User: The target is a DUF3263 domain-containing protein from Rhodococcus.

Target sequence: MTEKLGDALIDFALRWAPFGGPNDDDLLVEFGMTSRTYYNRLARALRVRPPAEVGEDIHRALLALCYRPHTTSYESEPSHMT

Starting nanobody, numbered sequentially along the chain: QVQLQESGGGLVQAGGSLRLSCAASGSISNILFMGWYRQAPGKEREFVATIYTNGVTLYADSVKGRFTISRDNAKNTVYLQMNSLKPEDTAVYYCAVGLTGTSRGYGIETYWGQGTQVTVSS

Backbone model:
Amino acid sequence: MTEKLGDALIDFALRWAPFGGPNDDDLLVEFGMTSRTYYNRLARALRVRPPAEVGEDIHRALLALCYRPHTTSYESEPSHMT
Amino acid sequence: QVQLQESGGGLVQAGGSLRLSCAASGSISNILFMGWYRQAPGKEREFVATIYTNGVTLYADSVKGRFTISRDNAKNTVYLQMNSLKPEDTAVYYCAVGLTGTSRGYGIETYWGQGTQVTVSS
């Protein structure tokens, strides 16, 4: 009955990966962190673990979550006016 | 390109058991995880359980010790064994499948089933 990988940041990311990662409210409640702080710490945690310990596909997917392409909350920015 | 077929829902008395199944088909070359979520009337969709390709399983606290997720890799099928069912487990249960791939920078595409009703009477 394997419930965790033993790192709270990684395990939480696995729980929320189906939705594209945890949102700001979930991170504040669970860790008292901003999204920026969480993903920076998650990326560091992933980089110090061998991919084989996490699973290579999982390791790659979680790192991609931390460094996903530029996403802006500026829905009213010029891109909306194009 | 991904089709999910859920089955195994139904009506059961409190304390009973059900086993849900979800078979994935179509363009499913790189499954990262399969899992179950549920939504009760008037509530938000809630995480239940997932199983990742490395064998890691995750459970919501409300179902730990009562529900067991498992996977048949040959059939691309995920199961949820639900024991000691309670009225609060009543919900529509949705299968989820996540694929790794070349999606735009996120690396994961999630597909959802139609849902299967589980009703637990007291």
């Amino acid at each position: 009955m394997t419930e965790k990988l033993g790192d709270a940041l990684i395990d939480f990311a696995l729980r929320w990966a189906p939705f594209g990662g945890p949102n700001d409210d979930d991170l504040l409640v669970e860790f008292g962190m901003t999204s920026r702080t969480y993903y920076n710490r998650l990326a560091r945690a992933l980089r110090v673990r061998p991919p084989a310990e996490v699973g290579e596909d999982i390791h790659r997917a979680l790192l991609a979550l931390c460094y996903r392409p530029h996403t802006t909350s500026y829905e009213s920015e010029p891109s909306h006016m194009t | 390109q991904v089709q999910l077929q859920e089955s195994g829902g139904g009506l059961v008395q409190a304390g009973g058991s059900l086993r849900l199944s979800c078979a994935a088909s179509g363009s499913i070359s790189n499954i990262l995880f399969m899992g179950w979520y549920r939504q009760a009337p008037g509530k938000e969709r809630e995480f239940v359980a997932t199983i990742y390709t490395n064998g890691v399983t995750l459970y919501a606290d409300s179902v730990k010790g009562r529900f067991t997720i498992s996977r048949d890799n040959a059939k691309n099928t995920v199961y949820l064994q639900m024991n000691s069912l309670k009225p609060e487990d009543t919900a529509v249960y949705y299968c989820a499948v996540g694929l790794t791939g070349t999606s735009r920078g996120y690396g994961i595409e999630t597909y959802w089933g139609q849902g299967t009703q589980v009703t637990v009477s007291s």

Model: Every structure here, and every gain, loss or lack of change in binding, is a computed estimate rather than a measurement.

User: In the binder's CDR3, Tyr106 rests against target Arg68, and Thr110 touches target Pro18 and hydrogen-bonds to its backbone. Which direction does predicted binding move with Y106H and T110Y?

Model: Downward, so the starting design remains the template. The mutant cannot be placed reliably on the target. Tyrosine may be too bulky for the threonine's spot, but neither substitution is tested alone.

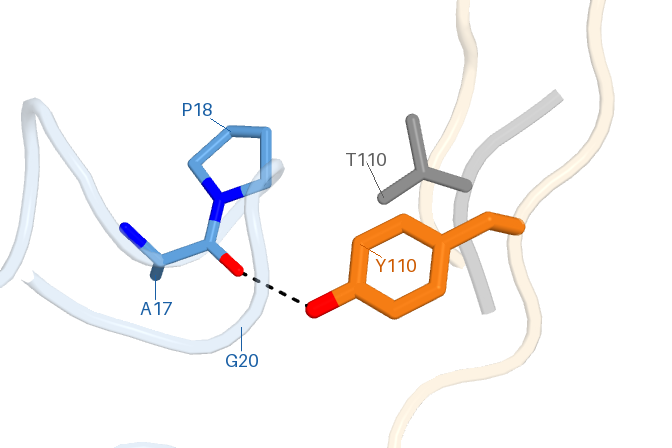
T110Y near target Ala17, Pro18 and Gly20, with the old side chain gray, the new one orange and target residues blue. Each close-up shows one of several predicted models, with close polar atoms joined by dashes; the text goes by what most predictions agree on, which may be fewer bonds.

User: Binder Gly107, next to Tyr106, has no consistent target contact. If Y106D and G107Q were made, would predicted binding suffer?

Model: No, it would improve, and this mutant becomes the template. The binder repositions, Asp106 forms a salt bridge with target Arg60, and Gln107 grazes target Ala64 and Arg68. An acid suits this arginine-bearing patch, though the gain belongs to the pair.

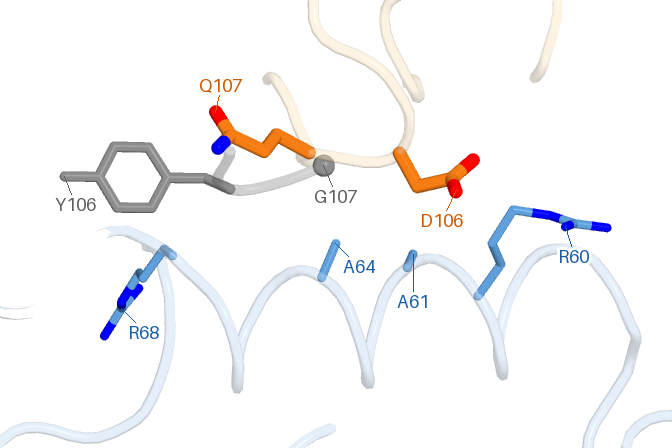
Y106D and G107Q with target Arg60, Ala61, Ala64 and Arg68, the old binder overlaid on the new pose.

User: Thr50, in the binder's CDR2, makes no lasting contact with the target. Briefly: T50I and predicted binding?

Model: Improves it, so Ile50 joins the template. It lies against target Pro18, which binder Trp112 now also reaches. Replacing a polar side chain with a larger, nonpolar one probably completes a hydrophobic cradle for the proline ring.

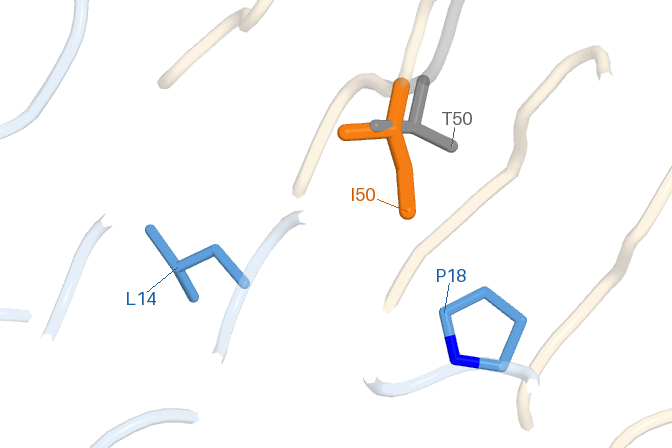
T50I beside target Leu14 and Pro18.

User: Binder Val56 touches target Leu5, Thr57 hydrogen-bonds to the backbone of target Thr2, Arg104 has no regular partner, and Ile108 meets target Ala61. Which way does modelled binding go with V56Y, T57N, R104W and I108L?

Model: Down, and the template stands. Tyr56 hydrogen-bonds to target Asp11 and touches Leu14, while Leu108 moves to target Ala17. Asn57 and Trp104 find no stable partner, and the shifted binder loses its Arg60 salt bridge. The new contacts apparently fail to repay the losses.

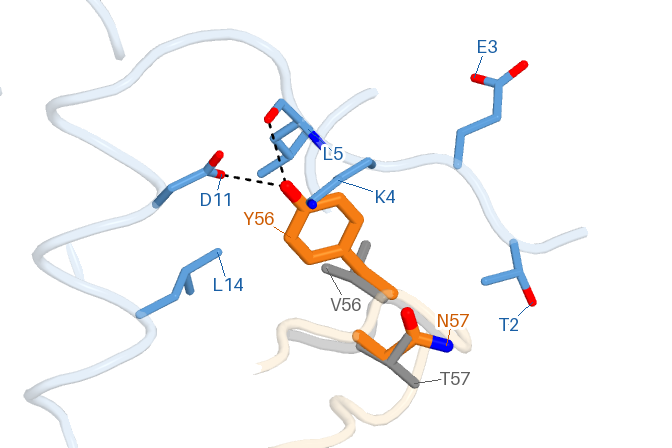
V56Y and T57N with target Thr2, Glu3, Lys4, Leu5, Asp11 and Leu14.

User: Binder Val56 still sits against target Leu5. If V56I alone were made, would binding be expected to suffer?

Model: No, it would hold about steady, and the template keeps valine. Isoleucine meets the same Leu5, so its extra carbon seems to add little in this arrangement.

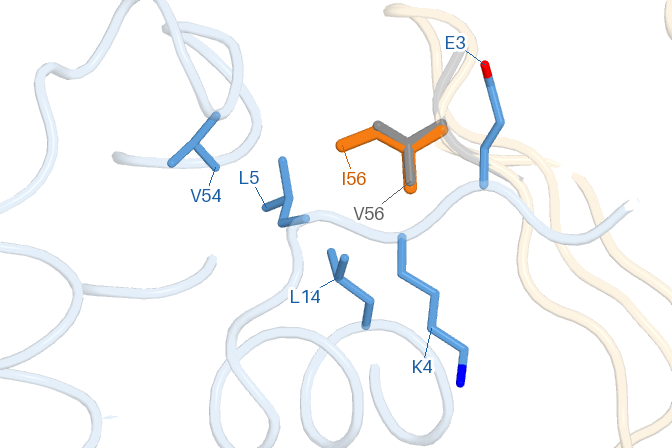
V56I among target Glu3, Lys4, Leu5, Leu14 and Val54.

User: Binder Tyr52, in CDR2, lies against target Leu14 and Ile58 and hydrogen-bonds to the Leu14 backbone. Briefly: Y52K and computed binding?

Model: Impairs it severely, so Tyr52 stays. Lysine reaches both residues but loses the hydrogen bond. The binder shifts, its Ile50 leaves target Pro18, and its Asn30 and Asn54 lose hydrogen bonds too. A flexible, charged chain is probably a poor replacement for a rigid ring between hydrophobic residues.

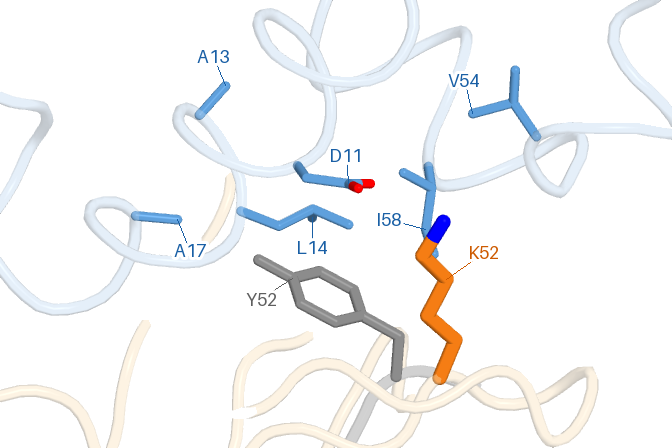
Y52K with target Asp11, Ala13, Leu14, Ala17, Val54 and Ile58.

User: Alongside that tyrosine, binder Thr53 brushes target Ile58. Asp106 pairs with target Arg60, and Thr110 bonds to target Pro18. Which direction does predicted binding move with Y52W, T53D, D106K and T110S?

Model: Downward, leaving the template unchanged. Trp52 keeps the hydrogen bond and adds target Ala17, and Asp53 still brushes Ile58. However, Lys106 has no partner, Ser110 loses the bond to Pro18, and binder Leu32 leaves target Asp57 and Ile58. Any of these losses could contribute.

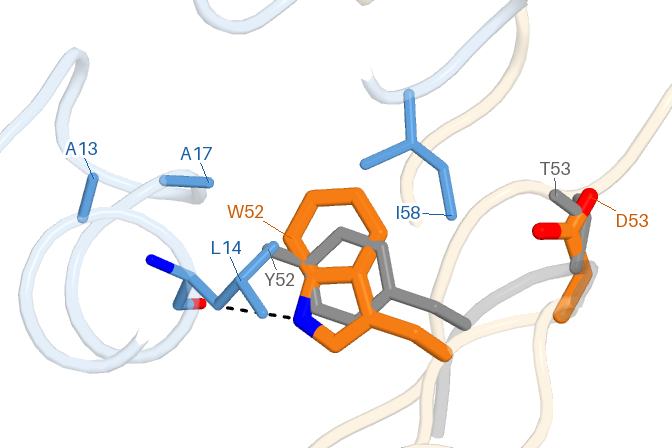
Y52W and T53D near target Ala13, Leu14, Ala17 and Ile58.

User: Back to binder Val56 and its contact with target Leu5. If V56G were made, would modelled binding suffer?

Model: Yes, badly, so valine stays. Glycine holds no contact, and hydrogen bonds from binder Thr57 to target Thr2 and from binder Asn30 to target Asp57 disappear. A branched side chain probably both supplies hydrophobic surface and steadies CDR2.

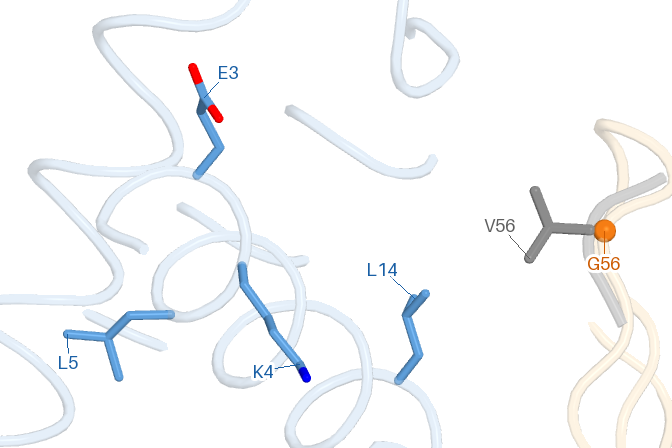
V56G beside target Glu3, Lys4, Leu5 and Leu14.

User: Leu32, in the binder's CDR1, rests on target Asp57 and Ile58. Briefly: L32I and predicted binding?

Model: No real effect, and the template keeps leucine. Ile32 only skims those residues and Ala61, while binder Asn54 gains target Val54 and binder Leu58 gains target Arg15. These small changes may cancel.

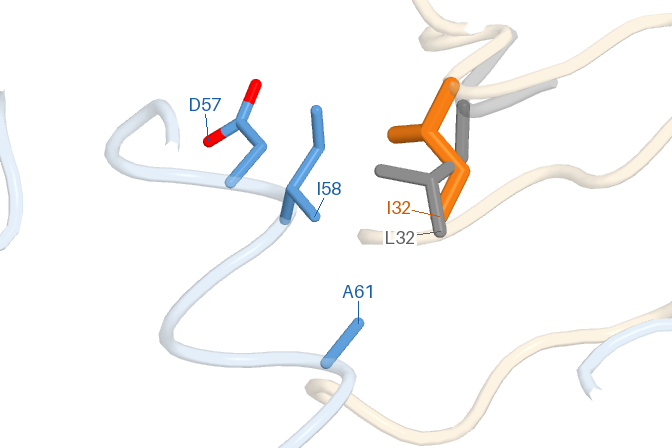
L32I with target Asp57, Ile58 and Ala61.

User: Binder Tyr52 and Thr57 bond to the target backbone at Leu14 and Thr2, binder Leu58 touches target Asp11 and Leu14, and Asp106 pairs with target Arg60. Where does computed binding go with Y52F, T57L, L58F and D106G?

Model: Sharply downward, and none is kept. Phe52 retains hydrophobic contacts but has no hydroxyl for hydrogen bonding. Leu57 merely skims the target's N-terminus, Phe58 adds target Lys4, and Gly106 gives up the salt bridge. The missing hydroxyl is a plausible cause, though it is not isolated.

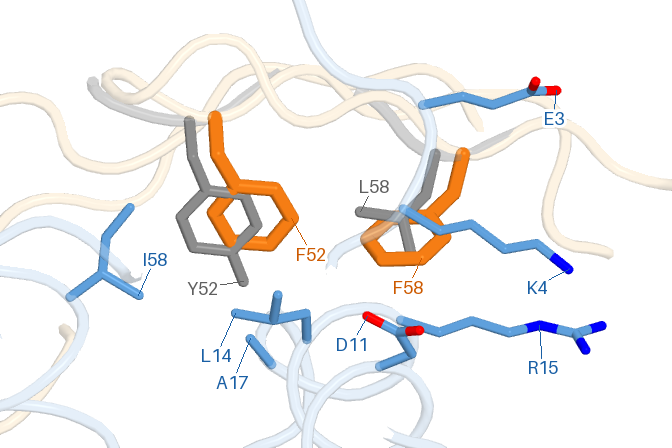
Y52F and L58F with target Glu3, Lys4, Asp11, Leu14, Arg15, Ala17 and Ile58.

User: Binder Ile28 has no regular target contact, and Phe33 covers target Ala17 and Pro18. Asn54 touches target Ile58 and bonds to the backbone of target Val54, while Thr57 bonds to target Thr2. If I28V, F33L, N54G and T57I were made, would predicted binding suffer?

Model: No, it would actually improve, and all four enter the template. Leu33 keeps Pro18, while Val28, Gly54 and Ile57 have no persistent contacts. The binder resettles, its Ile108 gaining target Ala17 and its Asn30 losing target Asp57. With several hydrogen bonds gone, the contacts do not explain the gain.

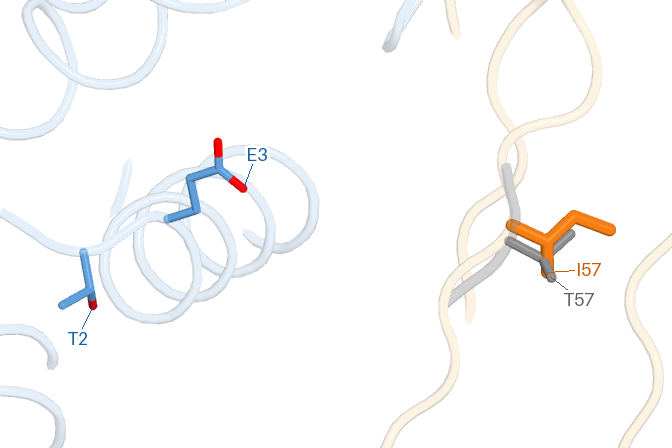
T57I near target Thr2 and Glu3.

User: Binder Leu32, Tyr52 and Thr53 all still meet target Ile58, and Asp106 pairs with target Arg60. Briefly: L32I, Y52V, T53I and D106S, and modelled binding?

Model: They impair it, so the template stays. Ile32 keeps leucine's contacts, but Val52 cannot hydrogen-bond to target Leu14. Ile53 grazes target Gly55, and Ser106 grazes target Ala61 and Ala64. The binder moves and its Leu33 leaves target Pro18, perhaps because valine is too short to anchor it as tyrosine does.

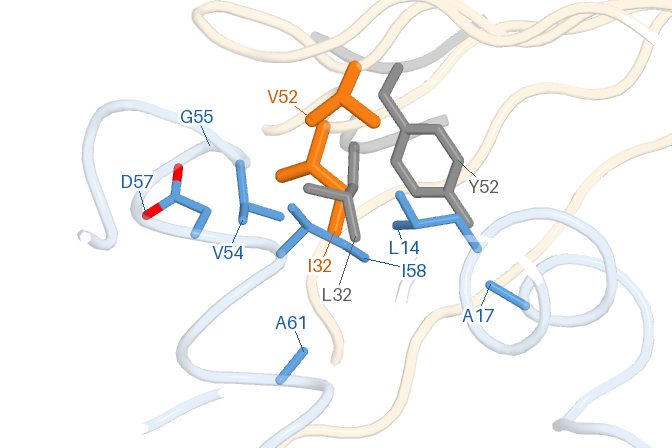
Y52V and L32I with target Leu14, Ala17, Val54, Gly55, Asp57, Ile58 and Ala61.

User: Take binder Asp106, with its salt bridge to target Arg60, by itself. Which direction does predicted binding move with D106G?

Model: Nowhere; it stays about flat, and the template keeps aspartate. Glycine only skims target Arg60, Ala61 and Ala64, and binder Gln107 and Ile108 slip off target Arg68 and Ala17. The salt bridge therefore seems dispensable here, possibly because water competes for both charges.

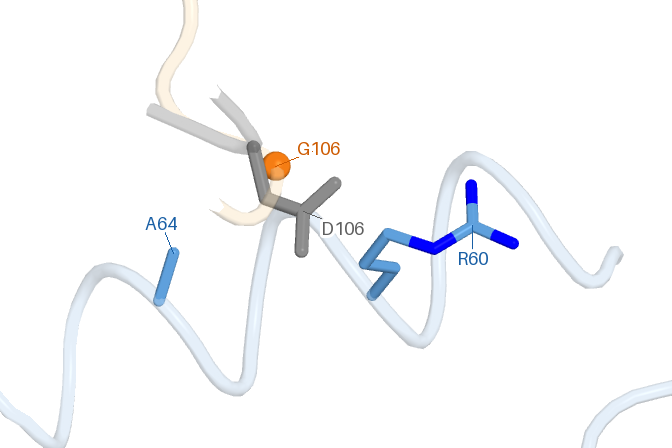
D106G beside target Arg60 and Ala64.

User: Binder Leu33 touches target Pro18, Tyr52 bonds to target Leu14, and Asp106 and Gln107 meet target Arg60 and Arg68. If L33W, Y52F, D106L and Q107G were made, would binding be expected to suffer?

Model: Yes, greatly, and the template is retained. No dependable arrangement of the complex emerges, so there are no new contacts to read. Tryptophan crowding Pro18 and the loss of Tyr52's hydroxyl are both possible causes.

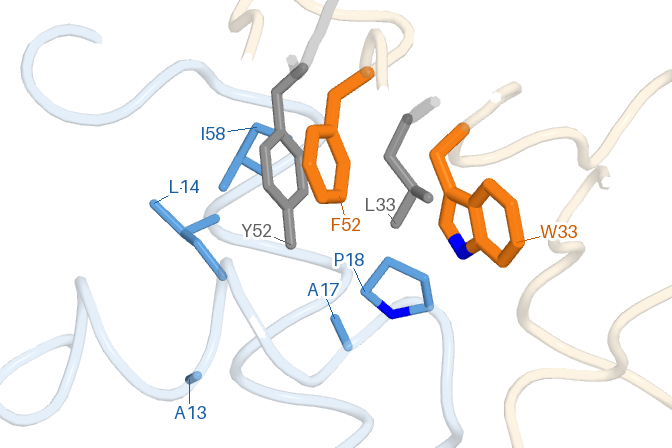
Y52F and L33W with target Ala13, Leu14, Ala17, Pro18 and Ile58.

User: Binder Tyr52 and Thr110 each touch a target residue and bond to its backbone, Leu14 and Pro18 respectively. Briefly: Y52I and T110V, and computed binding?

Model: They impair it heavily, so neither is kept. Ile52 touches target Leu14, Val54 and Ile58, and Val110 still meets Pro18, but both hydrogen bonds vanish. The displaced binder also loses its Arg60 salt bridge. Hydrophobic contact alone apparently cannot replace the two hydroxyls, which may fix the binder's orientation.

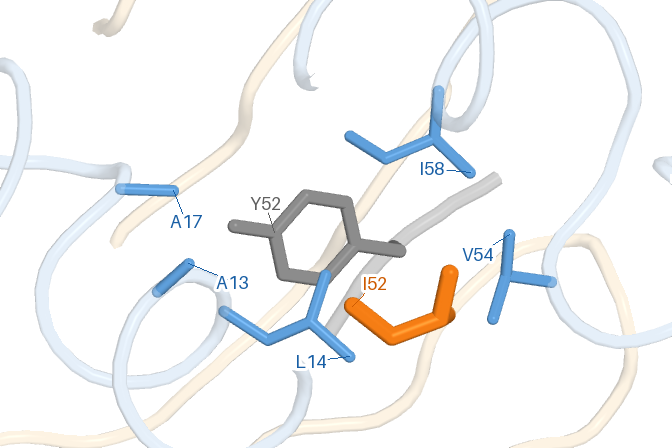
Y52I among target Ala13, Leu14, Ala17, Val54 and Ile58.

User: Binder Ile50 sits against target Pro18, and Ile108 against target Ala17 and Ala61. Which way does predicted binding move with I50E and I108Y?

Model: Steeply downward, and both isoleucines stay. The mutant has no trustworthy placement on the target. Burying a charge beside Pro18 would be costly, and tyrosine may not fit between the alanines, but the two effects cannot be separated.

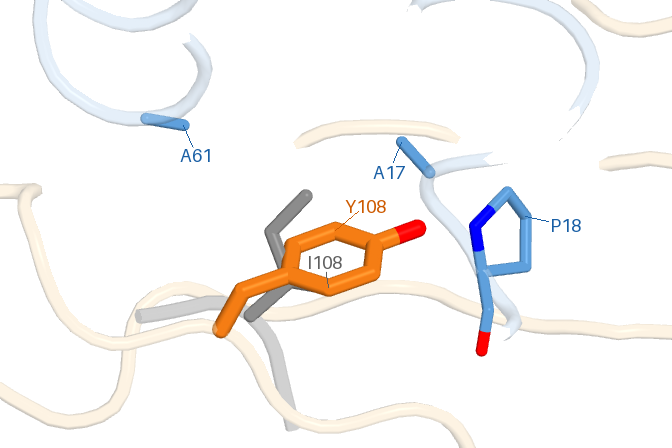
I108Y with target Ala17, Pro18 and Ala61, the mutant superimposed on the template's pose.

User: Binder Leu32 touches target Asp57 and Ile58, and Asp106 pairs with target Arg60. If L32Y and D106F were made, would modelled binding suffer?

Model: Yes, considerably, so the template holds. Tyr32 makes only glancing contact, while Phe106 settles among target Ala17, Ala61, Leu62 and Leu65. The binder shifts, pulling its Gln107 off target Arg68 and its Ile108 off Ala61. Since losing the salt bridge alone costs little, added bulk at one or both positions is the likelier problem.

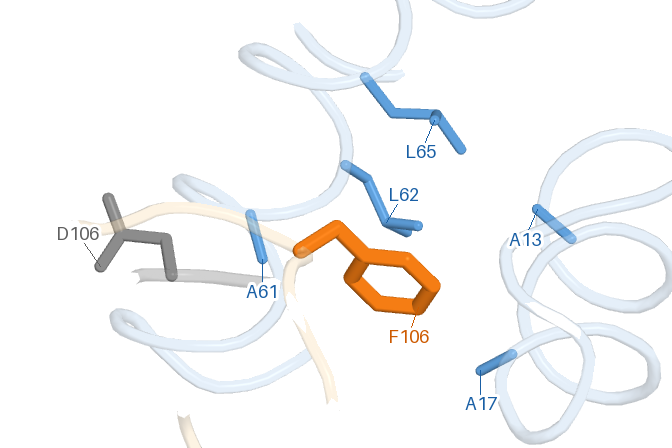
D106F with target Ala13, Ala17, Ala61, Leu62 and Leu65, the old binder overlaid on the new pose.

User: In the present template, binder Val56 touches target Ile58 instead of Leu5. Briefly: V56I and predicted binding?

Model: Improves it, and this mutant becomes the template. Ile56 lies against target Val54. The same substitution is neutral in the earlier template, so the intervening changes probably position CDR2 where the longer side chain can reach a useful hydrophobic partner.

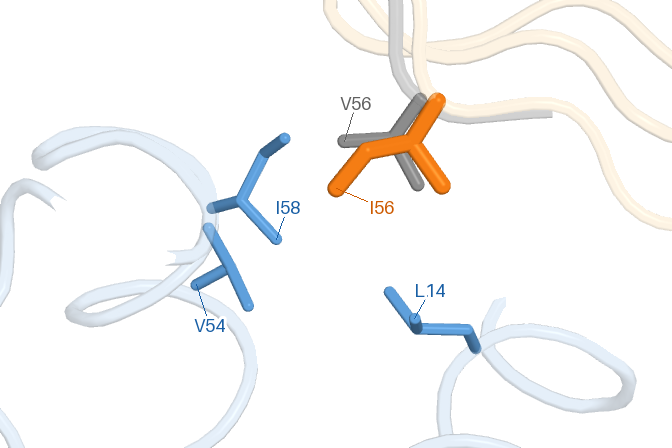
V56I near target Leu14, Val54 and Ile58.

User: Ala96, at the base of the binder's CDR3, lightly touches target Pro18. Which direction does computed binding move with A96L?

Model: Downward, so alanine stays. Leu96 makes fuller contact with Pro18, but the binder shifts. Its framework Tyr37 loses target Trp16 and Pro18, along with a hydrogen bond to the backbone of target Arg15. Leucine probably overfills the space around the proline.

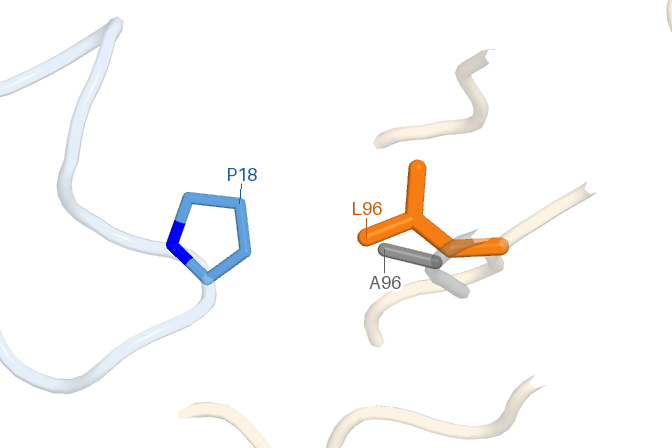
A96L beside target Pro18.

User: Which design comes out best overall?

Model: The current template, which is predicted to bind far better than the start and has a confidently modelled interface. It carries I28V, F33L, T50I, N54G, V56I, T57I, Y106D and G107Q.

Final sequence: QVQLQESGGGLVQAGGSLRLSCAASGSVSNILLMGWYRQAPGKEREFVAIIYTGGIILYADSVKGRFTISRDNAKNTVYLQMNSLKPEDTAVYYCAVGLTGTSRGDQIETYWGQGTQVTVSS

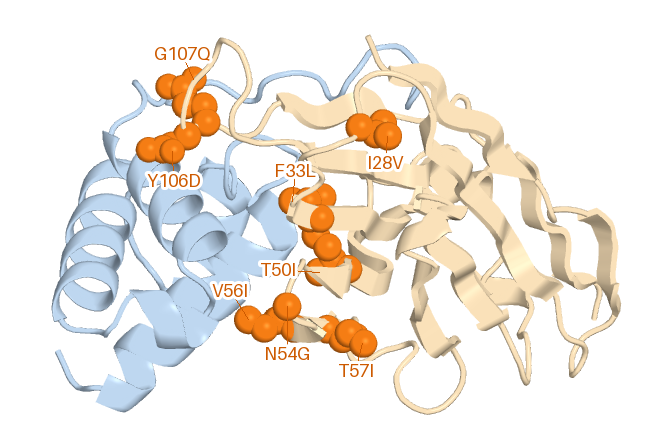
The whole final complex, with the target pale blue, the binder pale orange and side chains that differ from the start as orange spheres.

User: What does this target want from a binder?

Model: The predictions favor a snug, mostly hydrophobic cradle for target Pro18, built from binder Leu33, Tyr37, Ile50, Thr110 and Trp112, with a small residue at 96. Framework residues, left unvaried, extend that surface: Phe47 meets target Arg15 and Trp16, Arg45 pairs with target Glu77, and Tyr94 contacts target His80 and Met81.

They also favor tyrosine at binder position 52, with its ring against target Leu14 and Ile58 and its hydrogen bond to the Leu14 backbone. Every mutant replacing it scores a predicted loss, as does every mutant replacing Thr110, although only Y52K is tested alone. Medium aliphatic side chains suit binder positions 32, 56 and 108, facing the target's helical surface from Val54 to Ala61. Position 106 accepts aspartate or glycine, so its salt bridge appears optional.

The predictions argue against lysine at 52, glycine at 56 and leucine at 96. Less certainly, since these come in combinations, they disfavor a charge at 50, large aromatics at 32, 33 or 108, and removing the hydroxyls that bond to the target's backbone at Leu14 and Pro18.